# A nanobody against the strands and loops of ThiS

A glutamate stood out in this site, a charged residue on a β-strand, flanked by a phenylalanine and a valine. It belonged to the target, the thiamine biosynthesis protein ThiS from Chloroflexota, and the binder was a 126-residue nanobody. All structures and outcomes here were computed, with a model's assessment of the interface deciding each comparison in place of an assay.

Target sequence: MIRLVVNGKDIEMNEGTSVNDLIESYNLDTKFIAVGYNGDVIKKEDYQSTLLQDSDFVELVKPVGGG

Starting nanobody: QVQLVESGGGLVQAGDSLRLSCAASGRTDSIYSMAWFRQAPGKEREFVAAIDWYDGSTYYADSVRGRFTISKDNAKNTVNLRMNSLKSEDTAIYYCAALALLYDDSGNPYGLKYYWGQGTQVTVSS

The predicted pose of the binder on its target:
């Protein structure tokens, strides 16, 4: 088990969990989400290859505007 | 663009308090959240504390919870980190970071970017 911060909340996940898996666990669509990972914005092509680690800081953001 | 300038670092003794400040300028209306990270020699940069720019909610790494307090001053576009009960393991370069929305020419958000300050050294001696 790993413990990390996602959108300001502490959560536990299994080891080997990817950023893609995390997005899916929140029932979010990867087409409409942007990801901050430990101070880096990662691209959609890296979601599956980016494995979450203990103490990671993740921000899942829908970059929606007023129009 | 967002520009960040940290201040307040220094040399203190274990048990002391220190207050870091981060002043934001530029497109500050695009900021989603601000955070402090730190990096000790030979270690990876680690999350310390964050504040949601809109509602002011605060979040802390376990290693600093109960000792550090993040706050913001909207009038000055400034985020502060008050560090109490400092330990030698808190020695690091502390970086201010802003997660900001990126907008296209039509004003629609399309992405995110982290902006970083240059860092301020905190050294805690025994």
């Amino acid at each position: 088990m790993i413990r990390l911060v996602v959108n300001g909340k502490d959560i536990e996940m299994n080891e080997g969990t990817s950023v893609n898996d995390l997005i899916e666990s929140y029932n979010l669509d990867t087409k409409f989400i942007a990801v901050g990972y430990n101070g880096d914005v990662i691209k959609k092509e890296d979601y599956q290859s980016t494995l979450l680690q203990d103490s990671d800081f993740v921000e899942l953001v829908k970059p929606v505007g007023g129009g | 663009q967002v520009q960040l300038v940290e201040s307040g670092g220094g040399l203190v003794q274990a048990g002391d308090s220190l207050r870091l400040s981060c002043a934001a300028s530029g497109r500050t209306d695009s900021i989603y959240s601000m955070a402090w990270f730190r990096q000790a020699p030979g270690k990876e940069r680690e999350f310390v504390a964050a504040i949601d720019w809109y509602d002011g909610s605060t979040y802390y790494a376990d290693s600093v919870r109960g000792r550090f307090t993040i706050s913001k001053d909207n009038a000055k576009n400034t985020v502060n980190l008050r560090m109490n009960s400092l330990k030698s393991e808190d020695t690091a370069i502390y970086y201010c970071a802003a997660l900001a929305l990126l907008y296209d020419d039509s004003g629609n958000p399309y992405g995110l970017k982290y902006y970083w300050g240059q860092g301020t050294q905190v050294t805690v001696s025994s």

Numbering runs sequentially along each chain, without an antibody scheme. At the start, binder S33 and Y114 hydrogen-bonded to that glutamate, target E59, while binder F37, F47 and A50 gathered around target F57. Each mutant was made from the current lead, the best design so far, and compared with it.

## CDR3 against the strands

L112I, compared with the starting design, was predicted to enhance affinity. The CDR3 leucine had rested on target A34, V41 and V61, and isoleucine kept these partners while also reaching V35. A side chain that branches nearer the backbone may have fitted this hydrophobic patch better. The mutant became the current lead.

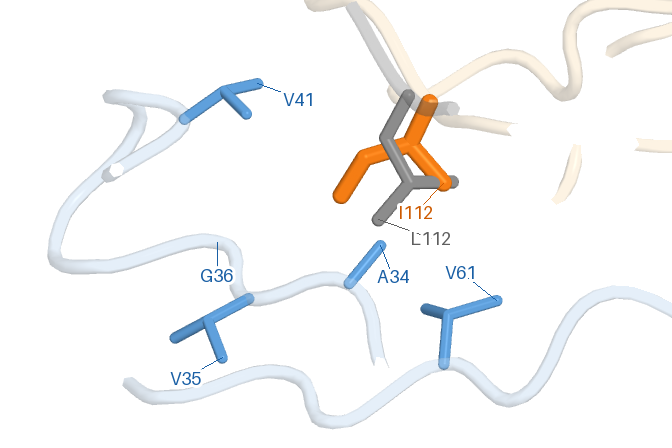
L112I beside target A34, V35, V41 and V61, with the old side chain gray, the new one orange and target residues blue. The close-ups each come from a single predicted structure, whose polar contacts are dashed; the text follows the consensus of the predictions, so the two can differ.

Per the model, L99W probably lowered affinity a great deal. This CDR3 leucine had lain against target E59, but with tryptophan the binder could not be placed reliably. The large ring may have lacked room, though no contacts were available to confirm that. Leucine stayed.

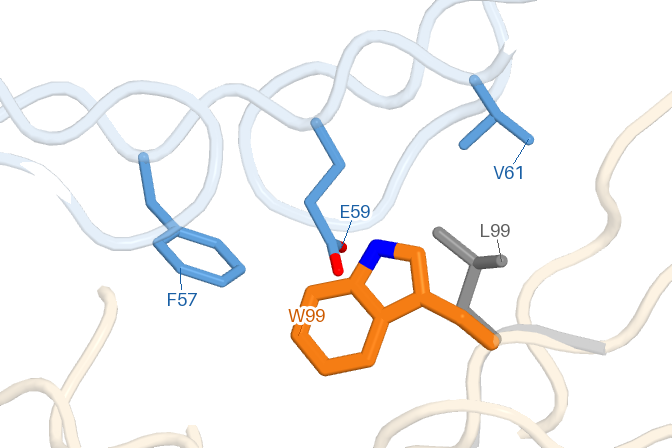
L99W laid onto the earlier design's pose, near target F57, E59 and V61.

## CDR2 and the target's loops

Given Y59N, the model expected improved binding. The CDR2 tyrosine had simply leaned on target G8. Asparagine touched both V5 and G8, and hydrogen-bonded to D10 and the G8 backbone. A compact amide plausibly suited this turn, where glycine leaves the main chain accessible. The edit was carried forward.

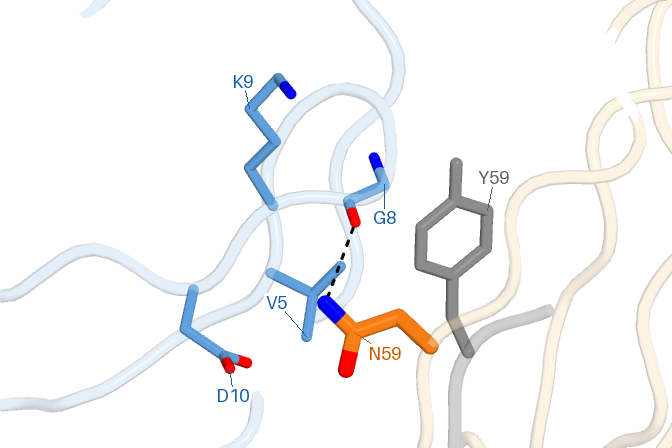
Y59N with target V5, G8, K9 and D10.

In the L101W mutant, the binder's predicted hold was weaker. Leucine at this CDR3 position had only grazed target V61, whereas tryptophan spread over V61, K62 and P63. However, binder L99 lost target V61 and binder P109 lost target P63, suggesting that the ring gained its contacts at its neighbours' expense. The edit was dropped.

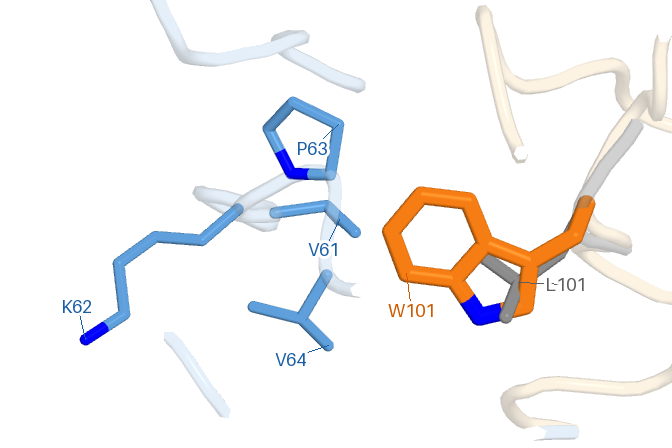
L101W alongside target V61, K62, P63 and V64.

For D52N, the prediction was essentially no effect on binding. Neither residue at this CDR2 position made lasting contact with the target. Binder N59 lost its hydrogen bond to target D10, which hinted that this bond mattered little by itself. The current lead kept D52.

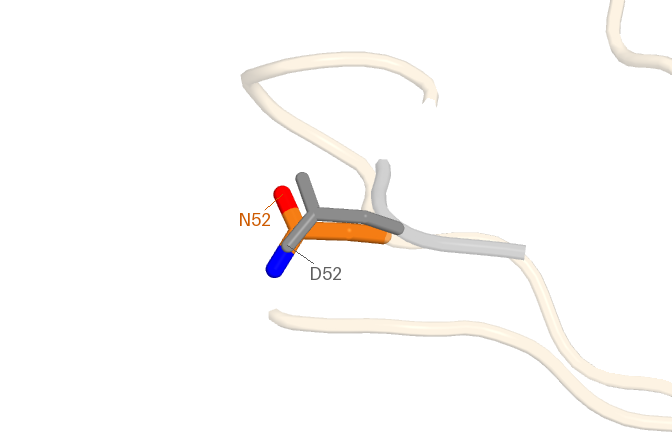
D52N, with no target residue near enough to draw.

## CDR1 and CDR2 around target F57

Y32L, S33T, A35P and A50L together were predicted to enhance affinity greatly. Each position kept its target partner: in CDR1, L32 lay on V61, T33 hydrogen-bonded to E59 and P35 met F57, as did L50 from CDR2. Elsewhere, binder L101 gained target P63, while binder N59 and L99 lost target V5 and V61, respectively.

Proline and leucine offer more nonpolar surface than alanine, so they may have enclosed the F57 ring more snugly. No edit was tested alone, however, and the gain belonged to the set. All four entered the current lead.

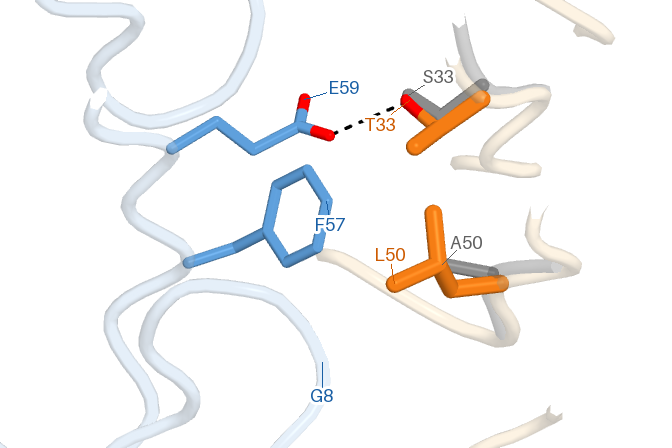
A50L and S33T with target G8, F57 and E59.

## Around the rim of the site

Per the model, N108L probably did not alter affinity. This CDR3 position had no stable target partner before or after the edit, so the added hydrophobic surface presumably had nothing to bury itself against. The edit was not kept.

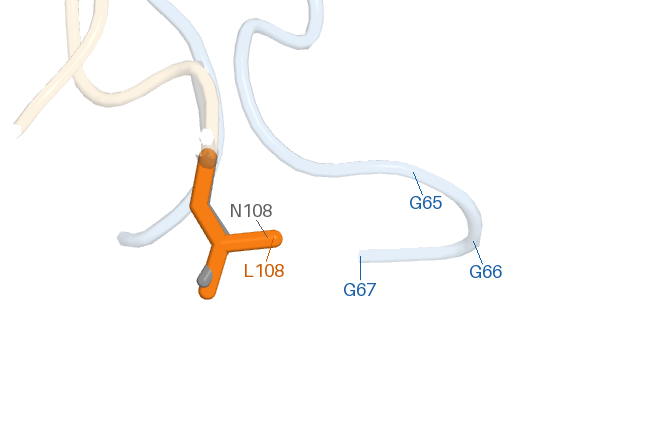
N108L with target G65, G66 and G67.

Given N59R, the model expected sharply diminished binding. Arginine retained the hydrogen bond to the target's G8 backbone and formed a salt bridge with D10, where asparagine had made a hydrogen bond. That looked favorable, but binder D62 now sat close to the like-charged target D10. This repulsion, or the cost of accommodating a long side chain, may have outweighed the bridge. Asparagine stayed.

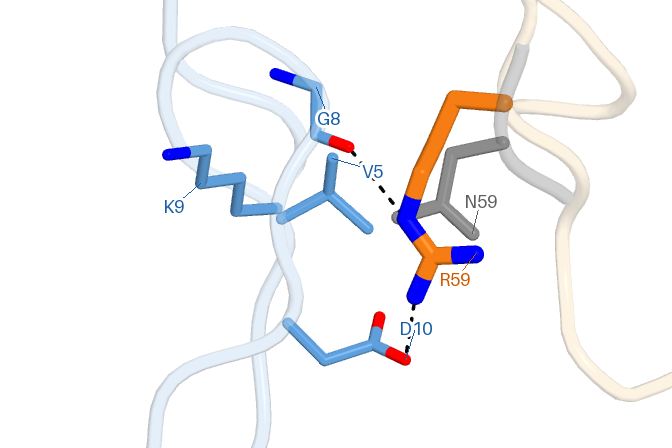
N59R beside target V5, G8, K9 and D10.

In the mutant combining N59Y, P109V, I112F and K113N, the modelled hold was weaker. Binder Y59 touched target G8 and K9 without asparagine's hydrogen bonds. In CDR3, V109 left target P63 and V64 for F32, and F112 traded target V35 and V61 for F32, I33 and P63. Binder position 113 still only brushed target V41.

The whole binder had shifted, separating framework F37 from target N38 and G39 and breaking the salt bridge from framework R45 to target D40. The new contacts apparently did not repay these losses, though no single edit could be blamed. The set was discarded.

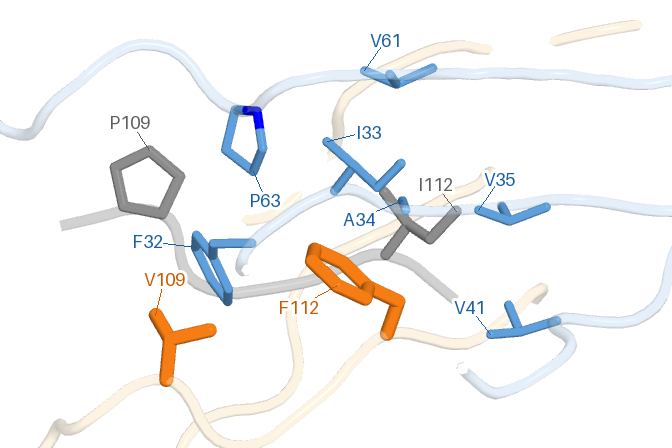
I112F and P109V with target F32, I33, A34, V41, V61 and P63.

## CDR3 around target E59

For Y114T, the prediction was much reduced binding. The CDR3 tyrosine had stretched across target G36, G39, D40 and V41 and hydrogen-bonded to E59. Threonine reached only G39, bonding to its backbone. Binder T33 also lost its bond to target E59, among other rearrangements. The short side chain probably could neither cover the flat, glycine-rich surface nor reach the glutamate. Tyrosine was retained.

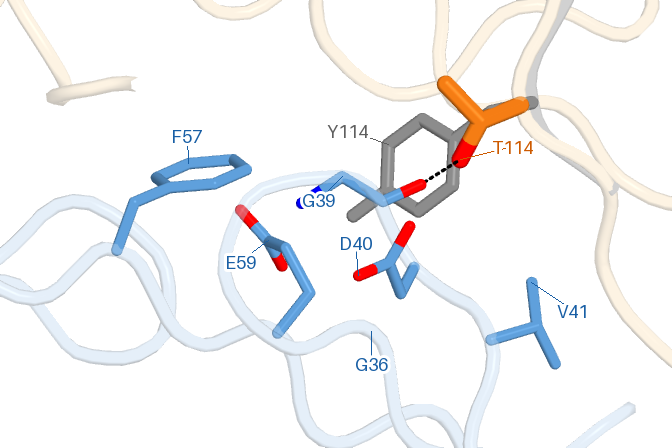
Y114T with target G36, G39, D40, V41 and E59.

Y114W, compared with the current lead, was predicted to reduce affinity. Tryptophan lay on target G39, D40 and F57 and bonded to the D40 backbone, but gave up G36, V41 and E59. Binder T33 again lost its bond to target E59, and binder N59 loosened from target G8 and D10. An aromatic ring alone thus seemed insufficient without tyrosine's shape and hydroxyl. The edit was set aside.

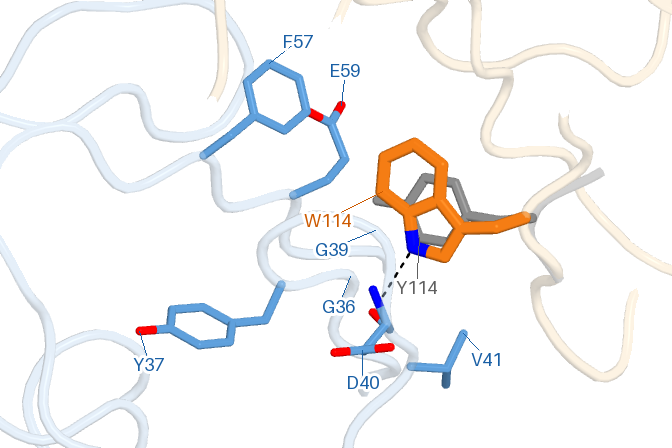
Y114W among target G36, G39, D40, F57 and E59.

Per the model, L50I, N59I, L99H and Y114L together probably lowered affinity severely. The original residues had engaged target F57, the G8 turn and E59, and the mutant yielded no trustworthy pose. Isoleucine and leucine could not have supplied the side-chain hydrogen bonds of binder N59 and Y114, but the four effects were inseparable. None was adopted.

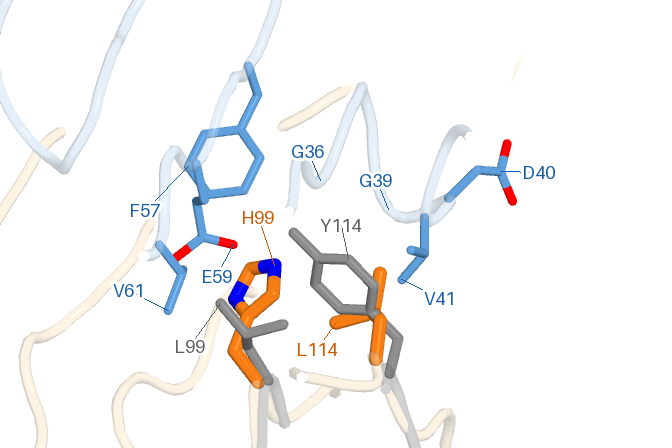
Y114L and L99H laid onto the earlier design's pose, near target G39, V41, F57, E59 and V61.

Given T33N, L99K, P109W and Y110I, the model expected greatly diminished binding. Binder N33 still hydrogen-bonded to target E59, and K99 added a salt bridge to it. Binder W109 kept target P63 but exchanged V64 for F32, I33 and A34, while binder position 110 lost its faint touch on P63.

Meanwhile, binder L32, L101 and I112 lost target V61, P63 and V35, respectively. Disturbed nonpolar packing may have cost more than the charge pair returned, although the responsible edit was not isolated. The current lead stood.

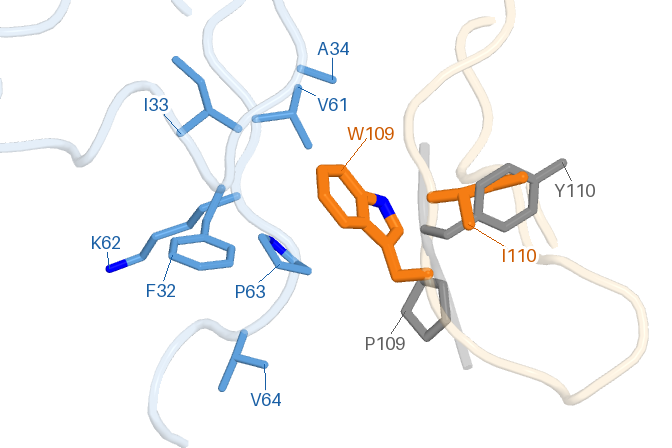
P109W and Y110I with target F32, I33, A34, P63 and V64.

## The valine patch and its neighbours

In the I112V mutant, the predicted hold was about the same. Valine kept target V41 and V61 but no longer reached A34 or V35. The earlier gain from isoleucine may therefore have owed more to branching at the β-carbon, which valine shares, than to touching V35. Isoleucine remained.

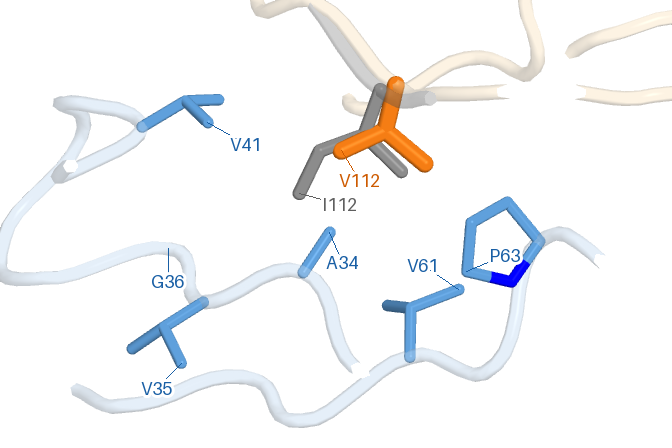
I112V beside target A34, V35, V41 and V61.

For N59D, G107A, P109V and Y114F together, the prediction was far weaker binding. No dependable pose emerged, leaving only chemistry to reason from. Aspartate could have faced repulsion from target D10, and phenylalanine lacked the hydroxyl that had bonded to target E59. Binder P109 had rested on target P63 and V64, whereas binder G107 had no regular partner. The cause remained unresolved, and the set was rejected.

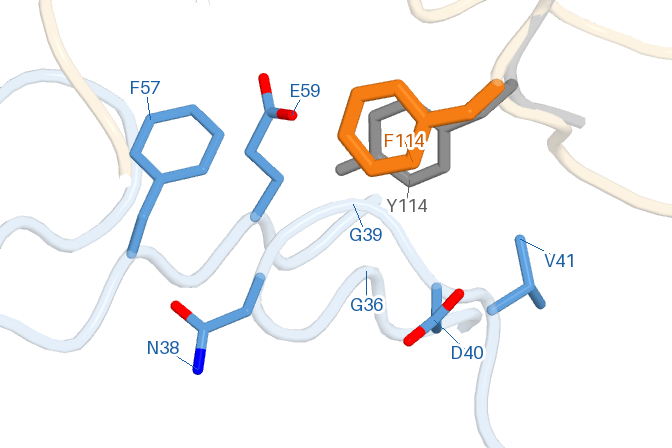
Y114F laid onto the earlier design's pose, with target G36, G39, D40, V41 and E59.

L99D was predicted to reduce affinity drastically. Leucine had packed against target E59, and with aspartate the model could not settle on a complex. Placing one carboxylate beside another would likely bring repulsion, along with the cost of stripping away water. Leucine was kept.

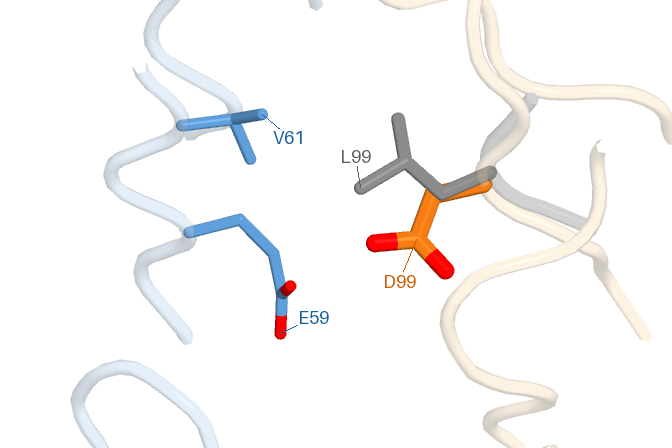
L99D near target E59 and V61.

## The interface as a whole

The best design carried Y32L, S33T, A35P, A50L, Y59N and L112I. It was predicted to bind far better than the starting nanobody, and its interface was modelled with confidence.

Final sequence: QVQLVESGGGLVQAGDSLRLSCAASGRTDSILTMPWFRQAPGKEREFVALIDWYDGSTNYADSVRGRFTISKDNAKNTVNLRMNSLKSEDTAIYYCAALALLYDDSGNPYGIKYYWGQGTQVTVSS

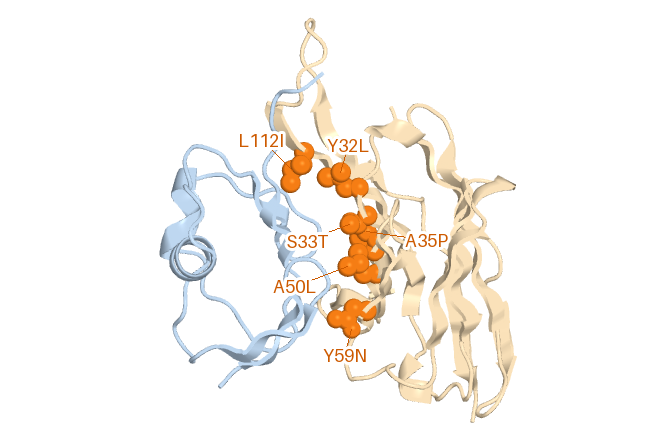
The final complex, with the target pale blue, the binder pale orange and side chains that differ from the start as orange spheres.

Around target E59, the predictions favored uncharged partners: tyrosine at binder 114, a small hydroxyl-bearing residue at 33 and leucine at 99. Around target F57, they favored a nonpolar enclosure of binder P35, F37, F47 and L50, although P35 and L50 were supported only as a group with L32 and T33, and the framework was never varied. Binder 112 did best with a β-branched hydrophobic residue against target V41 and V61, and binder 59 with a compact, neutral asparagine at the target's G8 turn.

On the binder, the predictions disfavored tryptophan at 99, 101 or 114, threonine at 114, aspartate at 99 and arginine at 59, while the edits at the non-contacting positions 52 and 108 made little difference. Overall, they favored a close fit that preserved the hydrogen bonds to target E59 over larger rings or added salt bridges.